User: The target is an Immunity protein 63 domain-containing protein from Clostridium: MIIESKLLKIIEDEIIKACRDEVKEGNSQELLGLEIQYFYDGEFADIGFKIIMFDNDEDEGYSIYKSLILDYQEIKESLLYIIGREEKANKYDTIRTIAKEIKEHIEKIEWNEIVQTSEEFYFDLVNYD
The starting binder is a nanobody, numbered sequentially along its chain: QVQLVESGGGLVQAGGSLRLSCTASGRTRGLNRFAWFRQAPGKEREFLATVYWYSGPKYYMDSVKGRFTISRDKGKNTVYLQMDSLKPEDTAVYYCTAERRGKTDEDYWGQGTQVTVSS

Here is the predicted structure of the unmutated complex.
Amino acid sequence: MIIESKLLKIIEDEIIKACRDEVKEGNSQELLGLEIQYFYDGEFADIGFKIIMFDNDEDEGYSIYKSLILDYQEIKESLLYIIGREEKANKYDTIRTIAKEIKEHIEKIEWNEIVQTSEEFYFDLVNYD
Amino acid sequence: QVQLVESGGGLVQAGGSLRLSCTASGRTRGLNRFAWFRQAPGKEREFLATVYWYSGPKYYMDSVKGRFTISRDKGKNTVYLQMDSLKPEDTAVYYCTAERRGKTDEDYWGQGTQVTVSS
Repeated sequence: MIIESKLLKIIEDEIIKACRDEVKEGNSQELLGLEIQYFYDGEFADIGFKIIMFDNDEDEGYSIYKSLILDYQEIKESLLYIIGREEKANKYDTIRTIAKEIKEHIEKIEWNEIVQTSEEFYFDLVNYD
Repeated sequence: QVQLVESGGGLVQAGGSLRLSCTASGRTRGLNRFAWFRQAPGKEREFLATVYWYSGPKYYMDSVKGRFTISRDKGKNTVYLQMDSLKPEDTAVYYCTAERRGKTDEDYWGQGTQVTVSS
């Protein structure tokens, strides 16, 4: 585990809050998925999450992205510290591992007790360049 | 249950182009990854490209990067593989795949479409 439990809890709370802000009670919209996304091109790193929403009235899915580095200052400082102490050759694997640990942590939450979820509700780990 | 039907294969001259289509039907909500594979006679099945259906990111194997483009049309429930600058080495059966990562992981495969590139 690269991430300390305290940081994981802070990240968990922010993901829950973001999902509650997007999934309104008594609405046609529901949480279809959460994707933990990561990026590294040798110079710039990002770790974030996409909230995948499904609108049953429109029969359509859409997504909303939040960057843990750009949108969350305290999380940013902690994540960049962990990444910054790694040798260059190891940074990609460290970033991927951080994203994987976040995904594994939030998968254990009973999301249907927090927001309206689709029957097909899913989690994924997404690399994009 | 989910069905994937590929189309658009055929015979094409070297240097030419083809666009493959993969249309999903049945219980398609939650299919979050689509991919293309190919298999030439006597060779192992080869992964080519993937697209994340809801979020949009794409990934390509180096062997096809720059020549092949994966894309999606949400309105048609269809994934495409645009293949440009085709070579005889691209001759294979091309397969569409889809995944659902819900309470259980589900993998679906199409029947395949033949692509033949003549020199």
Where does it sit?

Reply: On a face of target strands and adjoining loops, mixing acidic residues (E35, E119, E120, D124) with hydrophobic and aromatic ones (L32, I52, F54, Y122, V126, Y128). The nanobody's CDR1 brings arginines to the acids, while CDR2 lies against the strands. All structures and outcomes here are computed predictions, untested by experiment. Each candidate is compared with the template, the best design so far.

User: Binder R29, in CDR1, rests on target L32 and F54, hydrogen-bonds to N56 and forms a salt bridge with E120. Binder G102, in CDR3, grazes target F121 and Y122. What's the likely effect of R29->Y/G102->V?

Reply: Likely a large loss in binding, with no reliable pose. Tyrosine cannot replace the charge pairing with E120, though valine may also contribute.

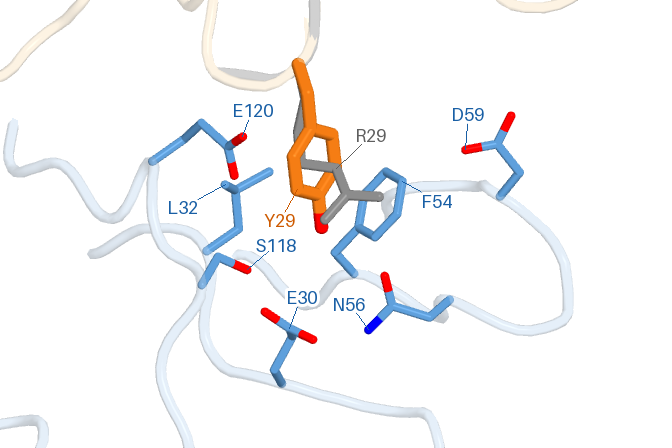
R29->Y overlaid on the template's pose near target F54, N56 and E120, with the old side chain gray, the new one orange and target residues blue. In every panel, a dashed line is a polar contact in that particular model; the text follows the consensus of the predictions, so the two can differ.

User: Binder R33, in CDR1, forms a salt bridge with target D124. Should R33->H/G102->N be considered a gain-of-binding variant?

Reply: No, it is predicted to lose binding. Its placement is uncertain, so contacts cannot show which substitution is responsible.

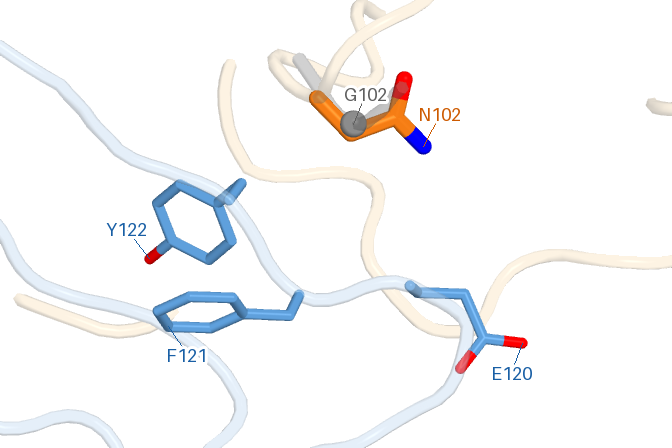
G102->N beside target E120, F121 and Y122.

User: Back to the arginine pairing with target E120. R29->L alone: keep or toss, binding-wise?

Reply: Toss; predicted binding worsens sharply, and no dependable pose emerges. Leucine is hydrophobic but uncharged, so this position probably needs more than packing against target F54.

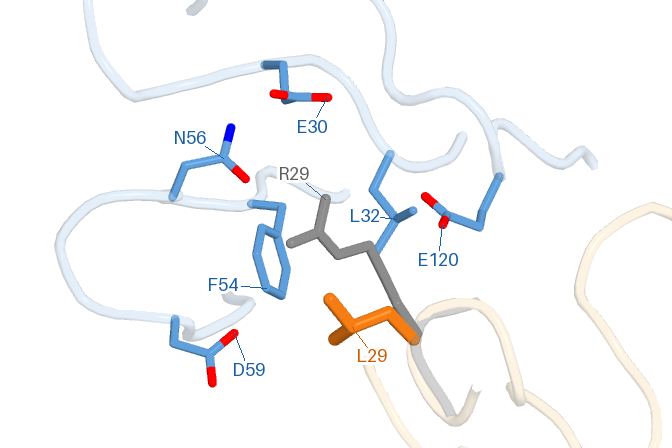
R29->L overlaid on the template's pose near target L32, F54 and E120.

User: Binder N32, in CDR1, lies against target Y122 and hydrogen-bonds to D124. Predict the outcome of N32->Y on complex formation.

Reply: It is predicted to be strongly favored, and this becomes the template. The tyrosine also lies against Y122, plausibly offering that ring a broader surface. Binder Y52 now hydrogen-bonds to D124, and binder R101 settles against Y122. In exchange, binder Y54 leaves Y122, and R27 loses its E119 salt bridge and its packing against E120.

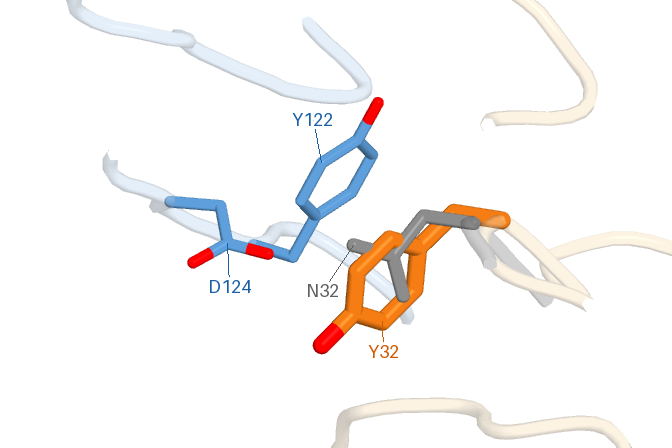
N32->Y beside target Y122 and D124.

User: Binder G102 now brushes target E119 and E120. What's the likely effect of G102->S?

Reply: Likely no real change in binding, so the template stays. Serine skims the same residues, apparently adding nothing useful.

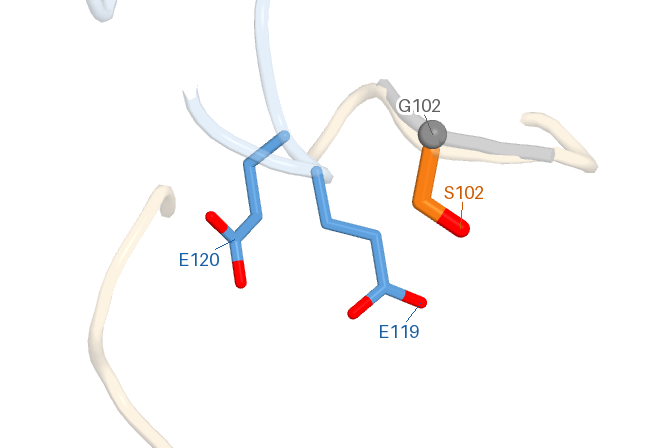
G102->S beside target E119 and E120.

User: Binder R29 now pairs with target E30 and E120 and contacts F54, N56 and S118, while binder Y32 rests on target Y122. Is R29->I/Y32->I a gain-of-binding variant?

Reply: No, it is predicted to lose heavily, with no trustworthy pose. Removing the charge probably hurts, as with leucine, and losing the ring may compound that.

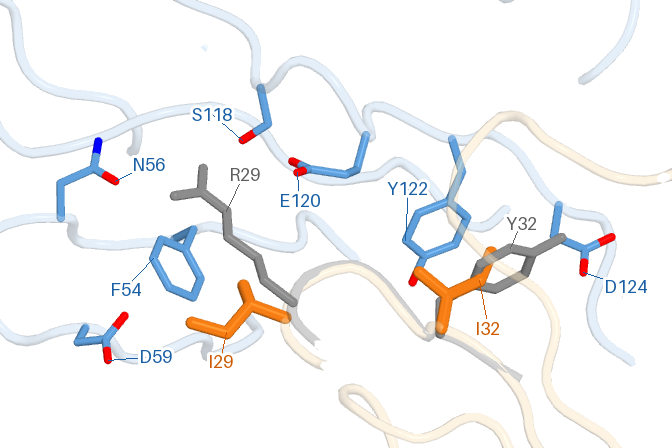
R29->I/Y32->I overlaid on the template's pose near target F54, E120 and Y122.

User: In CDR2, binder Y54 nestles against target L32, I52 and G61. Binder S55 hydrogen-bonds to target E35 and, through its backbone, to K50. Y54->R/S55->N: keep or toss?

Reply: Toss; predicted binding falls steeply, and the pose is unresolved. Arginine would put charge on a hydrophobic patch, and asparagine may not fit where serine does. Either could be responsible.

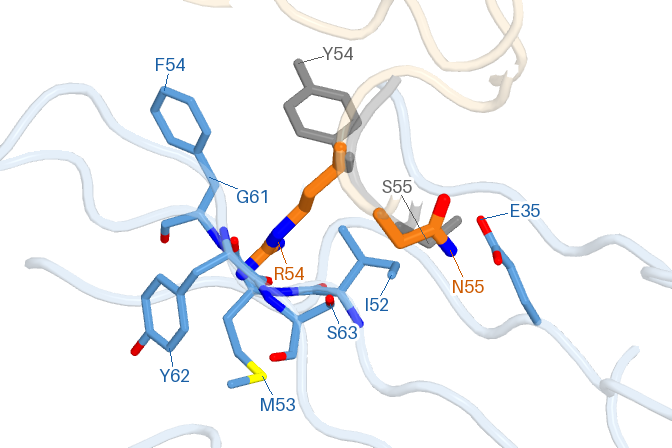
Y54->R/S55->N overlaid on the template's pose near target E35, I52 and G61.

User: Binder R29 bridges target E30 and E120. Binder R101, in CDR3, leans on target Y122 and hydrogen-bonds to the F123 backbone. Predict the outcome of R29->K/R101->G.

Reply: Complex formation is predicted to be favored, making this the template. Lysine keeps the salt bridges and the F54 and N56 contacts, though not the S118 bond. G101 only grazes the target, but neighboring G102 gains backbone hydrogen bonds with the backbones of target E120 and F121. Glycine may let CDR3 settle closer, although neither substitution is tested alone.

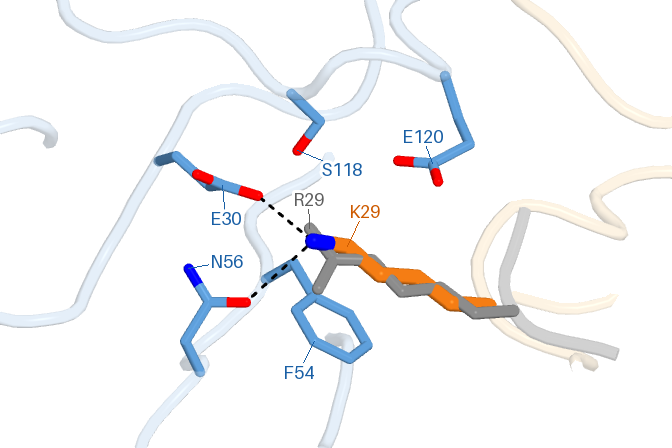
R29->K beside target E30, F54, N56 and E120.

User: Binder K29 holds target E30 and E120. Binder Y52, in CDR2, hydrogen-bonds to target D124 and lies against it and V126. What's the likely effect of K29->R/Y52->R?

Reply: Likely a loss in binding, so the template stays. R29 regains target S118, R52 forms a salt bridge with D124 while still touching V126, and binder R27 recovers target E119. These contacts don't explain the loss; extra salt bridges need not improve a design.

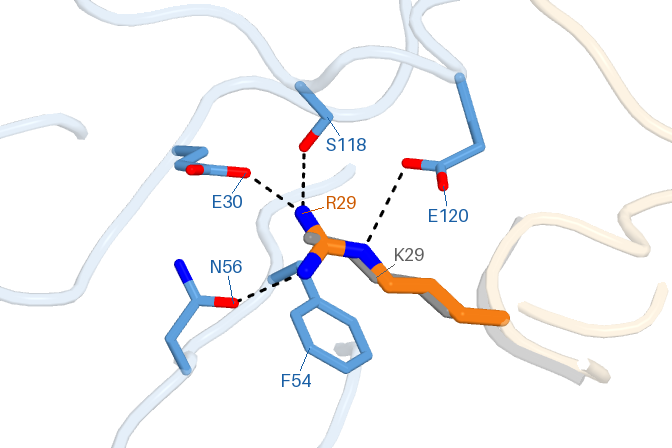
K29->R beside target E30, S118 and E120.

User: Binder R33 pairs with target D124, while binder D107, in CDR3, has no lasting target contact. Does R33->A/D107->T gain binding?

Reply: No, predicted binding is about the same, and the template stays. Neither new residue holds the target. The salt bridge seems dispensable, perhaps because binder Y52 also engages D124.

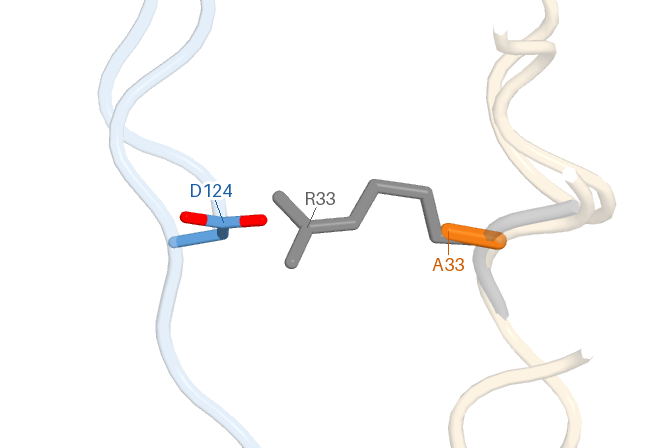
R33->A beside target D124.

User: Binder Y59, in CDR2, makes no steady target contact. R33->A/Y59->R, again removing the arginine at target D124: keep or toss?

Reply: Either; predicted binding is essentially unaffected, so the template is retained. Neither A33 nor R59 engages the target, again suggesting that salt bridge is optional.

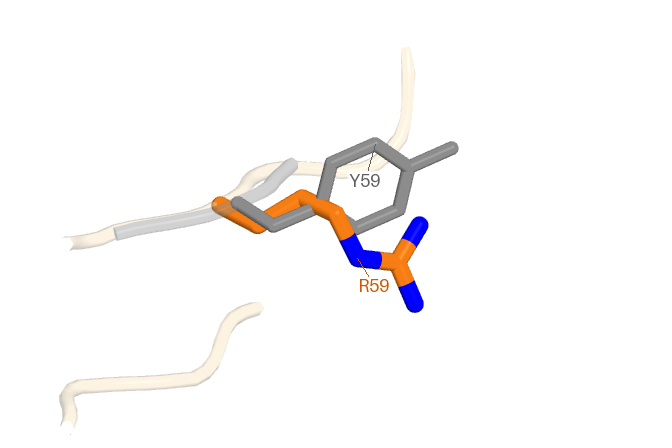
Y59->R, with no target residue close enough to be drawn.

User: Binder R27, in CDR1, pairs with target E120, and binder Y54 covers target L32, I52 and G61. Predict the outcome of R27->F/Y54->R.

Reply: Complex formation is predicted to be strongly disfavored, with no credible pose. Both candidates carrying Y54->R fare badly, suggesting the patch dislikes charge, but losing R27's salt bridge may matter too.

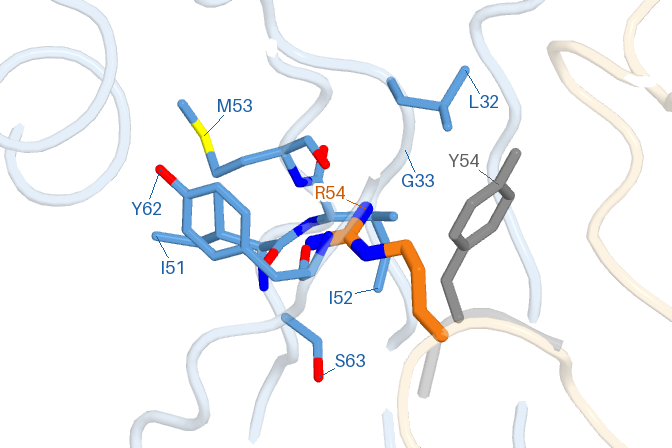
Y54->R overlaid on the template's pose near target L32 and I52.

User: Binder Y32 rests on target Y122, and binder R33 pairs with target D124. What's the likely effect of Y32->N/R33->E?

Reply: Likely a large loss in binding. N32 still touches Y122 and hydrogen-bonds to it and target E35, but E33 finds no partner. Binder Y52 loses D124, which G102's backbone picks up, and binder R100 leaves target E120. Undoing the helpful tyrosine probably costs, and glutamate may repel D124 where alanine would not.

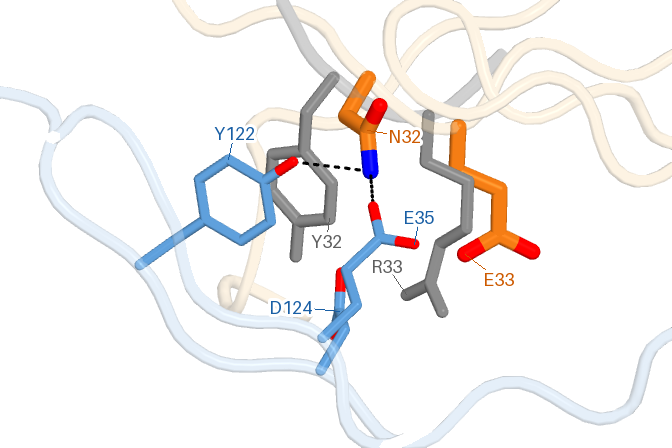
Y32->N/R33->E beside target E35, Y122 and D124.

User: Binder P57, in CDR2, sits against target V126 and Y128, and binder Y32 against target Y122. Is Y32->I/P57->Y a gain-of-binding variant?

Reply: No, it is predicted to lose binding. I32 still touches Y122, Y57 keeps proline's contacts and adds target N127, and binder Y54 reaches target F54. However, binder K29 loses target E120 and binder Y52 loses V126. The binder may shift unfavorably, through either substitution.

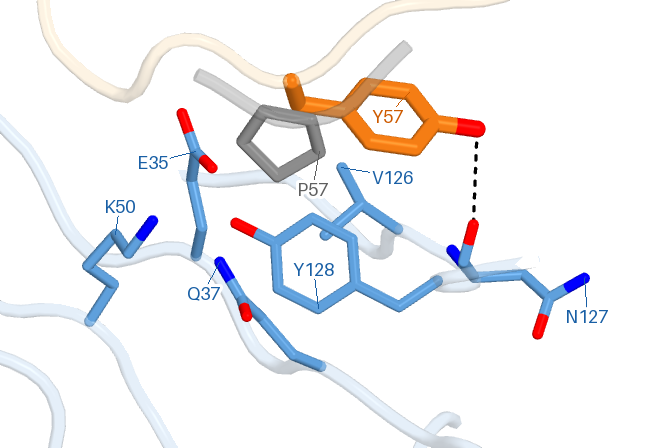
P57->Y beside target V126, N127 and Y128.

User: Binder G30, in CDR1, lightly touches target L32 and E120. G30->S: keep or toss?

Reply: Toss; predicted binding worsens greatly. Serine presses against and hydrogen-bonds to E120, and binder R100 gains a salt bridge there, but K29 loses its hold on that glutamate. Even a small side chain seems to disrupt this pairing, or the loop may need glycine's flexibility.

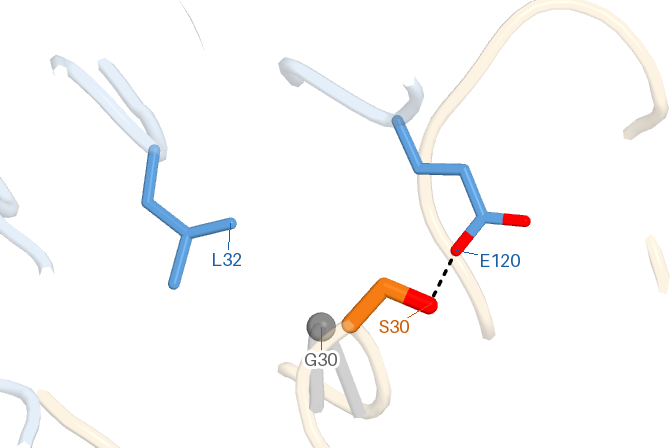
G30->S beside target L32 and E120.

User: Neither binder Y59 nor E99, in CDR3, touches the target steadily. Predict the outcome of Y59->R/E99->K.

Reply: Complex formation is predicted to be favored, and this becomes the template. R59 just brushes target N127 and K99 has no steady contact, so contacts don't explain the gain. Added positive charge may suit this acidic target. Y59->R was neutral alongside R33->A, which hints at E99->K without isolating it.

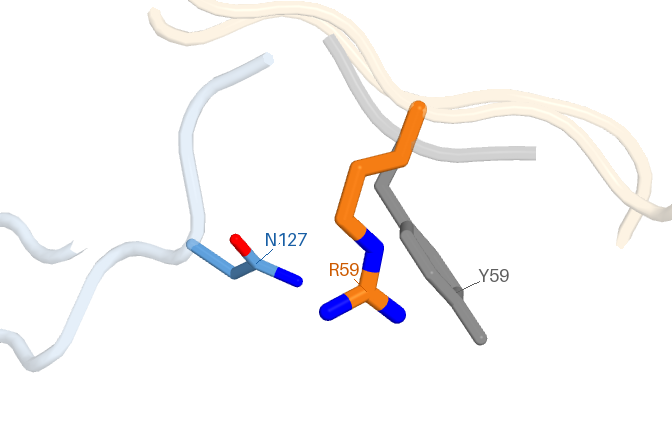
Y59->R beside target N127.

User: Which design is best overall?

Reply: That last one, carrying R29->K/N32->Y/Y59->R/E99->K/R101->G. It is predicted to bind far better than the start, with a confidently modelled interface.
Its sequence is: QVQLVESGGGLVQAGGSLRLSCTASGRTKGLYRFAWFRQAPGKEREFLATVYWYSGPKRYMDSVKGRFTISRDKGKNTVYLQMDSLKPEDTAVYYCTAKRGGKTDEDYWGQGTQVTVSS

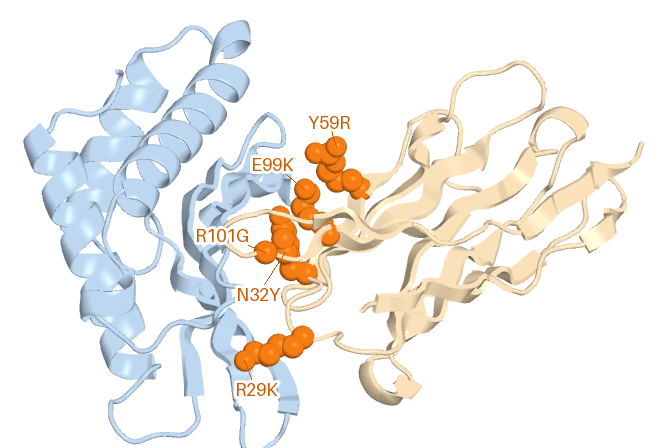
The final complex, with the target pale blue, the binder pale orange and side chains that differ from the start as orange spheres.

User: What does this target want from a binder?

Reply: The predictions favor lysine or arginine at binder position 29, reaching target E30 and E120, with glycine at 30. They favor tyrosine at binder 32 against target Y122, the clearest single gain. In CDR2, they support retaining Y52 on target D124 and V126, Y54 on the hydrophobic L32 and I52 patch, small polar S55 by E35, and P57 on V126 and Y128, though these are only changed in combinations. The best design also keeps R27 at target E120, lays its CDR3 backbone against E120 and F121, and carries extra positive charge, while binder R33 appears optional.

They disfavor uncharged, hydrophobic residues at binder 29 and even serine at 30. With less certainty, they also advise against arginine at 54, an acid at 33 and giving up the ring at 32.